# Mutations at the interface between a nanobody and ThiS

A phenylalanine at the end of a strand, next to a helix and its flanking loops, marked the nanobody's site on the sulfur carrier protein ThiS from Acididesulfobacter. All structures and effects on binding described here were computed, not measured.

Target sequence: MIIYVNDKEFNFNENLTLLQLVETLNLNVKSTAAAVNKEIIPKAKYSEFILKDKDRLDLVTIAPGG

Starting nanobody: QVQLVESGGGLVQAGGSLRLSCAASGIIFSTYNMAWYRQDPGKQRALVARISTYNIEEYDDSVKGRFTISRDNAKNTVHLQMNSLKPEDTAVYYCNAVNVDLDENYWGQGTQVTVSS

Modelled complex:
Amino acid sequence: MIIYVNDKEFNFNENLTLLQLVETLNLNVKSTAAAVNKEIIPKAKYSEFILKDKDRLDLVTIAPGG
Amino acid sequence: QVQLVESGGGLVQAGGSLRLSCAASGIIFSTYNMAWYRQDPGKQRALVARISTYNIEEYDDSVKGRFTISRDNAKNTVHLQMNSLKPEDTAVYYCNAVNVDLDENYWGQGTQVTVSS
């Protein structure tokens, strides 16, 4: 499965939810805002939002640092 | 004390196979995303394969179909099965463990893989 995140190509072995993608990429869900194919996805929907092959994600970090 | 210990590297002919292993200690292994990275001289480490706590596997395009990452949470190990090796796969390979919730990122010391033509 191929997903584009901020115009970079990522290859995954299986279908995944938006939550699984964010956590697999070592991103903090609490500090992430996400759009899929230009549609903003609320955090409450991440765990049920199933990504499709070649979906285009825009991920923005709102609280960087650490 | 956290330790990641890689093994299984070495010299192999092109077309051959190697199996890298990484044994982790000092962490609750099942809560860490595990990965293999490679480093070429003078370059930054690059992701080769990652396996999350969900067992979702991510691969660099150049290794997809040839390399397989796997984890064994009972043994605290992660493996990289490297098949159909090419000379361009020659690099130092590093085991990596990340837990974002704990803000922890650990690295092994690396194992050399050399593929002769």

Residues are numbered sequentially along each chain, not by an antibody scheme. In the starting model, the nanobody's CDR2 lay along the target's Phe10 to Asn13 and reached the helix at Gln20, Glu23 and Thr24, while CDR1 and CDR3 met the loop at Asn26. Each trial modified the running best, initially this design, and was compared with it.

## Trial 1: R50S+E57G

The binder's Arg50 rested on the target's Thr24 and hydrogen-bonded to its backbone, while Glu57 paired backbones with the target's Asn13. With serine and glycine in their places, the modelled interface deteriorated sharply. No reliable pose emerged. Serine was probably too short to replace arginine, and glycine may have loosened the backbone, but their effects were not separated.

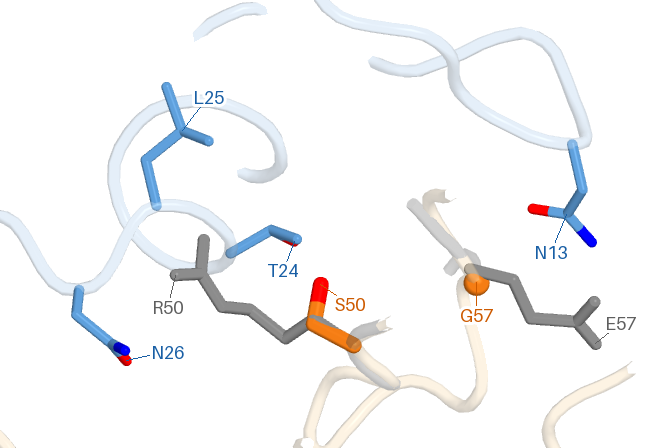
R50S and E57G, superposed on the earlier pose, with old side chains in gray, new ones in orange and the target's Asn13, Thr24 and Asn26 in blue. Only one of the repeated predictions is pictured each time, with dashes for its possible hydrogen bonds; the text goes by what most predictions agree on, which may be fewer bonds.

## Trial 2: R50G+V98I

This trial removed the Arg50 side chain from the target's Thr24 and enlarged the binder's Val98, which touched Asn26. The pair was strongly disfavored by the calculation. The nanobody could not be placed with confidence, again consistent with a need for arginine's reach, although Ile98 may have contributed.

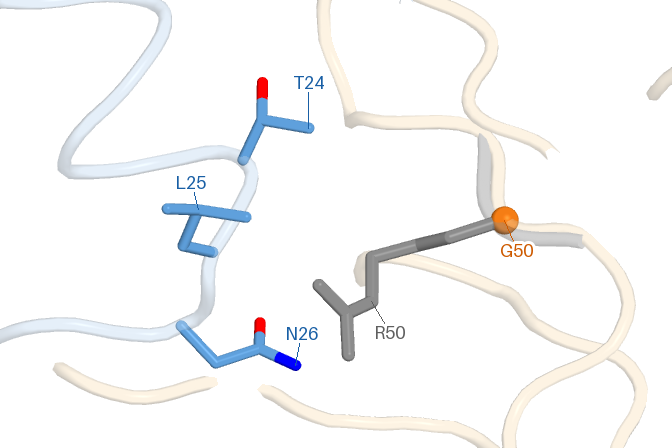
R50G, overlaid on the earlier pose near the target's Thr24, Leu25 and Asn26.

## Trial 3: Y54M+E58D

The binder's Tyr54 lay against the target's Gln20 and Glu23, hydrogen-bonding to the latter, and Glu58 covered Phe10 and Phe12. The variant was predicted to bind much more weakly. Met54 only grazed the target, and Thr24 lost its hydrogen bonds with the binder's Arg50 and Ser52. Asp58 still met both phenylalanines, perhaps at a cost, since aspartate offers less hydrocarbon between backbone and charge.

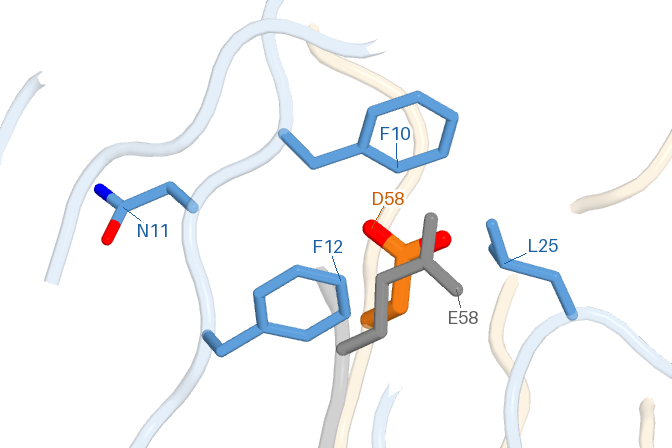
E58D beside the target's Phe10, Phe12 and Leu25.

## Trial 4: N33T+E57R

Asn33 in CDR1 hydrogen-bonded to the target's Asn26 and to the backbone of Glu23, while the binder's Glu57 paired with Asn13. Replacing both was predicted to impair binding severely. The pose was too uncertain to assign contacts. Threonine may have been unable to bridge two partners as the asparagine amide had.

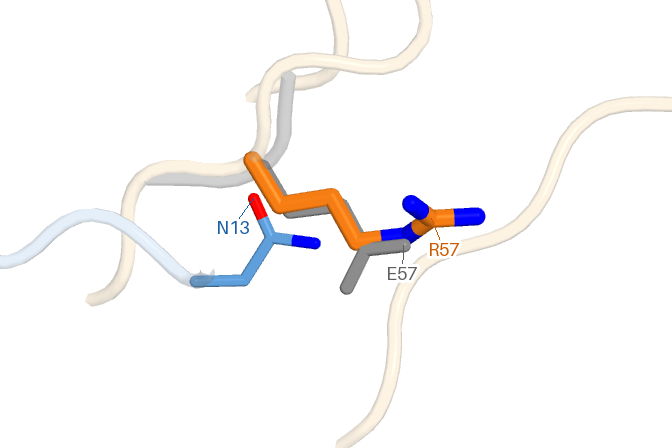
E57R, superposed on the earlier pose beside the target's Asn13.

## Trial 5: S52R+V98I

The binder's small Ser52 hydrogen-bonded to the target's Thr24, and Val98 leaned on Asn26. Enlarging both was predicted to weaken binding greatly. No dependable placement was found. Arginine plausibly crowded the helix, although Ile98, shared with trial 2, could also have been responsible.

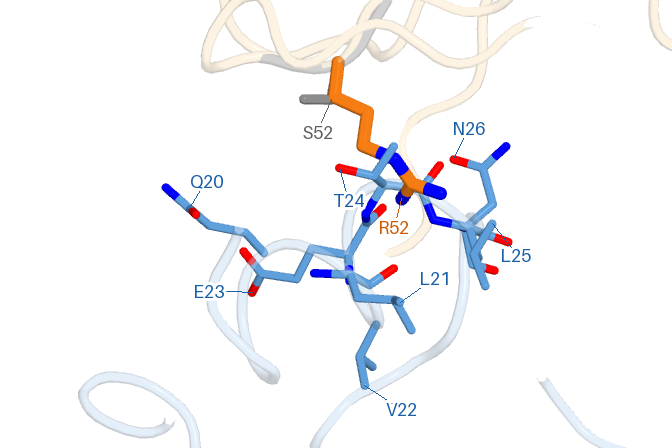
S52R, overlaid on the earlier pose along the target's Gln20 to Asn26.

## Trial 6: E57R+E58L

Two adjacent binder glutamates were replaced: Glu57, paired with the target's Asn13, and Glu58, lying on Phe10 and Phe12. The modelled interface improved, and the variant became the running best.

Leu58 kept both aromatic contacts, while Arg57 traded Asn13 for a salt bridge and a backbone hydrogen bond with the target's Glu14. The binder's Ser52 and Tyr59 lost their hydrogen bonds to Thr24 and Asn11, respectively. Covering the rings with leucine probably avoided the cost of stripping water from a carboxylate, which may have outweighed those losses.

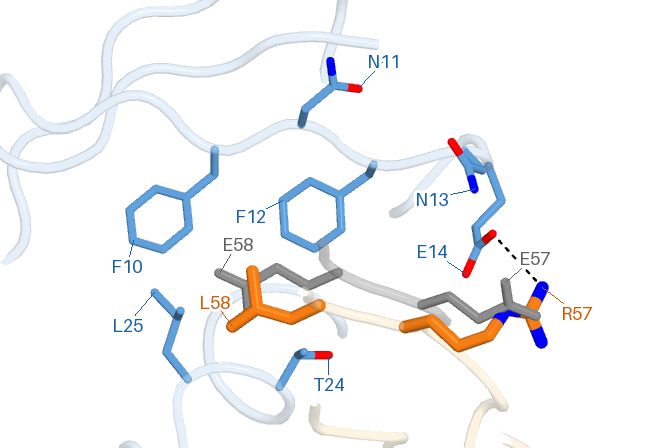
E57R and E58L facing the target's Phe10, Phe12, Asn13 and Glu14.

## Trial 7: Y54F+R57G

The binder's Tyr54, against the target's Gln20 and Glu23, gave up its hydroxyl, and Arg57 gave up the side chain that bridged to Glu14. Predicted binding was essentially unchanged, and the running best was retained. Phe54 preserved the helix contacts, whereas Gly57 merely brushed the target's Phe12. Unless opposing effects cancelled, neither hydroxyl nor salt bridge mattered much, suggesting that Leu58 had supplied the preceding gain.

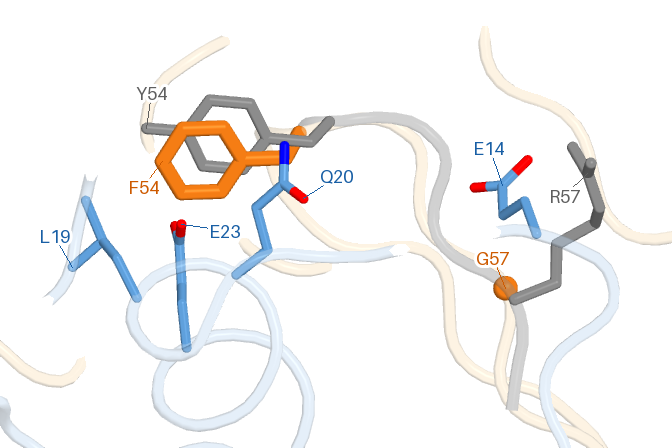
Y54F and R57G with the target's Glu14, Gln20 and Glu23.

## Trial 8: I28T+D101Y

Neither Ile28 in CDR1 nor Asp101 in CDR3 had a persistent contact with the target. Their replacement was favored by the calculation, and both mutations were carried forward. Tyr101 hydrogen-bonded to the target's Glu23 and lay against both Glu23 and Asn28, while the binder's Thr28 remained unengaged. Tyrosine probably extended the interface, offering a ring and a hydrogen-bond donor to an acidic patch, although it was not tested alone.

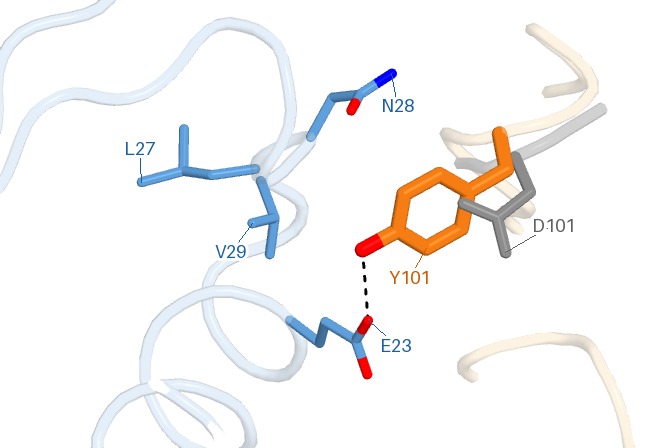
D101Y near the target's Glu23, Leu27, Asn28 and Val29.

## Trial 9: Y54D+R57E

In the running best, Tyr54 touched the target's Gln20 and hydrogen-bonded to Glu23, and the backbone of Arg57 bonded to Glu14. With acidic residues at both positions, the nanobody was predicted to bind more tightly and became the running best.

The restored Glu57 paired backbones with the target's Asn13 again, as did Tyr59 with Asn11. This strand-like pairing may have offset two apparent repulsions: the binder's Asp54 sat near Glu23, and its Asp61 near Glu9. The contacts revealed no benefit from Asp54 itself.

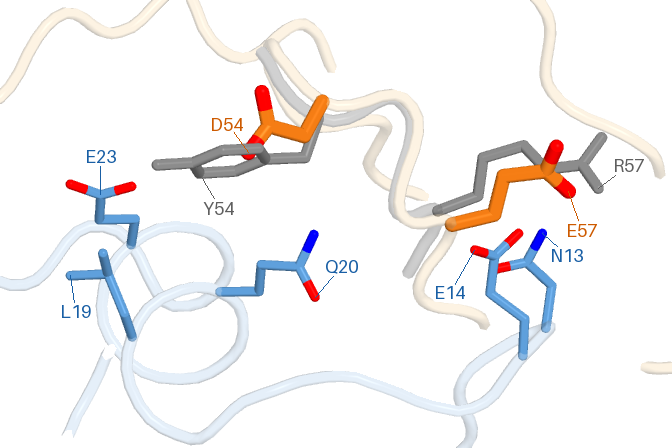
Y54D and R57E with the target's Asn13, Glu14, Gln20 and Glu23.

## Trial 10: E57R+V100P

The binder's Glu57 paired with the target's Asn13, and Val100 lay across Asn26, Leu27 and Asn28. The mutations were predicted to weaken binding. Pro100 stayed on the loop and Asp54 gained a hydrogen bond to the target's Gln20, but Arg57 made only glancing contacts and both backbone pairings disappeared. As in trial 6, arginine seemed to disturb the strand alignment, though proline may have added its own cost.

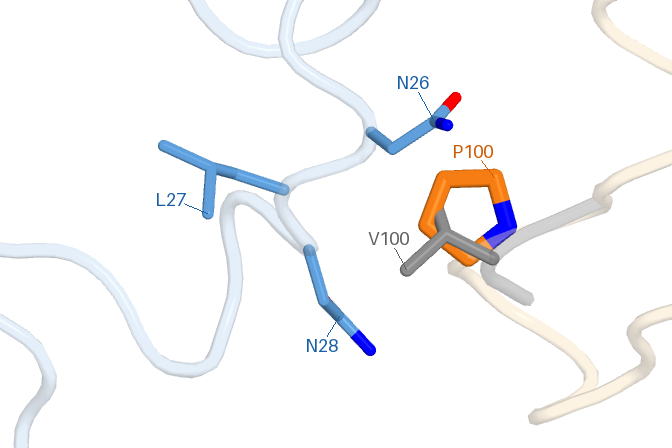
V100P against the target's Asn26, Leu27 and Asn28.

## Trial 11: I56V+L58I

The binder's Ile56 nestled among the target's Phe12, Glu14, Leu16, Gln20 and Thr24, while Leu58 covered Phe10 and Phe12. These conservative mutations were heavily disfavored by the calculation. Val56 reached only Phe12 and Thr24, Ile58 lost Phe10, and the backbone pairings with Asn11 and Asn13 were broken. This patch apparently demanded a particular length and branching as well as hydrophobicity.

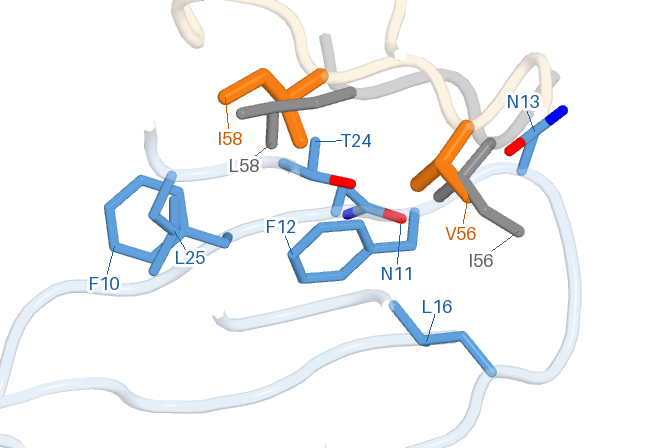
I56V and L58I among the target's Phe10, Phe12, Leu16 and Thr24.

## Trial 12: E57S+L58W

Serine replaced the binder's Glu57 opposite the target's Asn13, and tryptophan replaced Leu58 on the two phenylalanines. The modelled interface deteriorated markedly. Ser57 kept its backbone pairing and Trp58 additionally reached the target's Leu25, but the binder's Tyr59 lost its bond to Asn11 and Val100 lost contact with Asn28. The bulky indole may have shifted the nanobody, gaining local contact at the expense of overall fit.

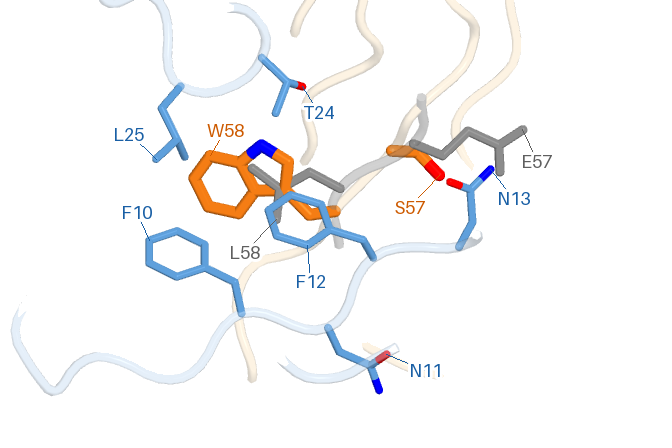
E57S and L58W beside the target's Phe10, Phe12, Asn13 and Leu25.

## Trial 13: L58N+Y101D

The binder's Leu58 sat on the target's Phe10 and Phe12, and Tyr101 engaged Glu23 and Asn28. Exchanging them for smaller polar residues was predicted to impair binding greatly. The model gave no trustworthy pose. Asparagine probably matched the rings poorly, and aspartate could not donate tyrosine's hydrogen bond, in line with trials 6 and 8.

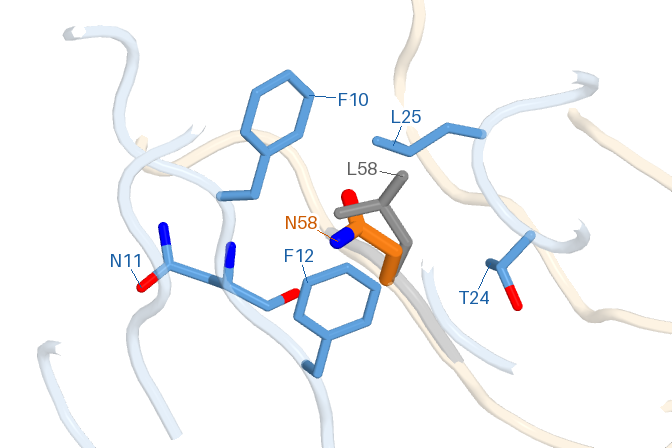
L58N, superposed on the earlier pose near the target's Phe10 and Phe12.

## Trial 14: R50K+V100I

The binder's Arg50 bonded to the backbone of the target's Thr24 and touched Asn26, while Val100 spanned Asn26 to Asn28. This variant was predicted to bind far more weakly. Lys50 kept the hydrogen bond but left Asn26, Ile100 touched only Asn26, and the binder's Ile56 lost Thr24. Positive charge alone may not have replaced the flat guanidinium group, or isoleucine may have fitted the loop poorly.

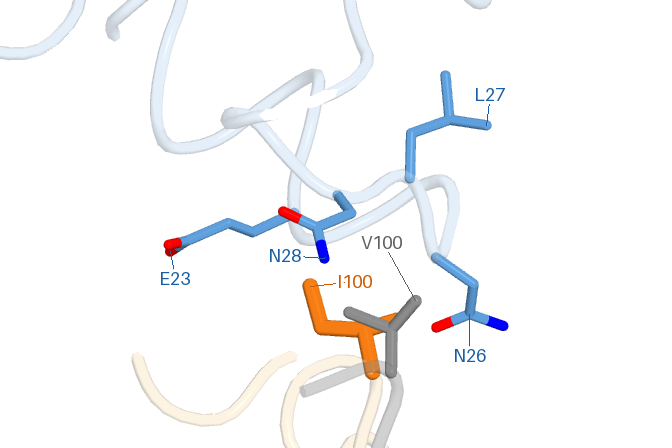
V100I with the target's Glu23, Asn26, Leu27 and Asn28.

## Trial 15: I56V+V100E

The binder's Ile56, between the target's Phe12 and helix, was shortened, and Val100, on Asn26 to Asn28, was made acidic. The calculation strongly disfavored the combination. Val56 lost the target's Glu14 and Leu16, whereas Glu100 retained the loop contacts. Incomplete packing at position 56 was a plausible cause, as in trial 11, though partly burying a new charge could also have hurt.

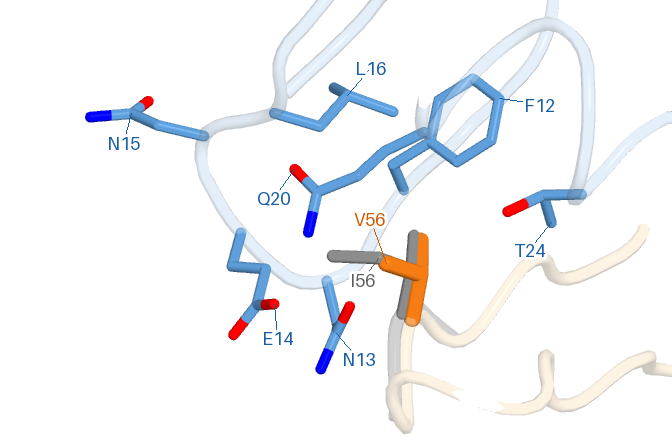
I56V among the target's Phe12, Glu14, Leu16, Gln20 and Thr24.

## Trial 16: L58M+V100P

Methionine replaced the binder's Leu58 on the target's Phe10 and Phe12, and proline replaced Val100 on Asn26 to Asn28. The modelled interface deteriorated, so the running best stood. Met58 kept both rings and added Thr24 and Leu25, but the binder's Ile56 lost Thr24 and Pro100 lacked the Asn28 contact. Methionine may have competed with Ile56 for space, or proline, also present in trial 10, may have constrained CDR3 unfavorably.

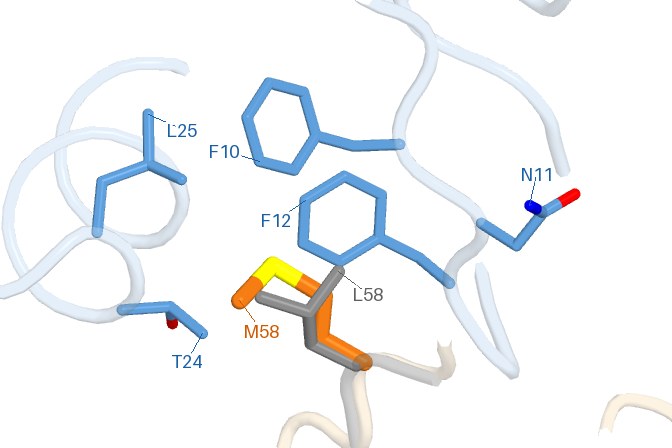
L58M beside the target's Phe10, Phe12, Thr24 and Leu25.

## The final design: I28T+Y54D+E58L+D101Y

The best design overall came from trial 9. It had a confidently modelled interface and was predicted to bind far more tightly than the starting nanobody.

Final nanobody: QVQLVESGGGLVQAGGSLRLSCAASGITFSTYNMAWYRQDPGKQRALVARISTDNIELYDDSVKGRFTISRDNAKNTVHLQMNSLKPEDTAVYYCNAVNVYLDENYWGQGTQVTVSS

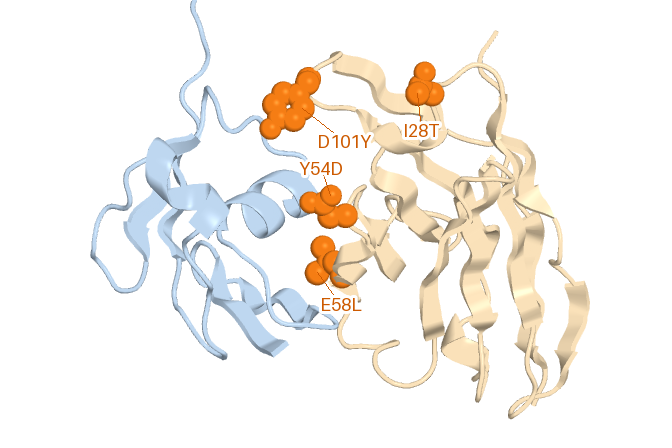
The final complex, with the target in pale blue, the binder in pale orange and the side chains changed by I28T+Y54D+E58L+D101Y as orange spheres.

The predictions favored closely fitted aliphatic side chains over the target's Phe10 and Phe12, namely isoleucine at binder position 56 and leucine at 58. Beside these, Glu57 and Tyr59 paired backbones with the target's Asn13 and Asn11, an arrangement that appeared more valuable than a salt bridge to Glu14. At the helix and following loop, the favored binder offered hydrogen-bond donors at Asn33, Arg50 and Tyr101, a small Ser52, and compact valines at 98 and 100. Position 54 accommodated either an aromatic ring or aspartate.

Changes to avoid, by these predictions, included shortening Ile56, replacing Arg50 or Val100, putting a large residue at 52, and making position 58 polar, β-branched or bulky. Because every trial combined two mutations, these preferences for individual positions remained inferences.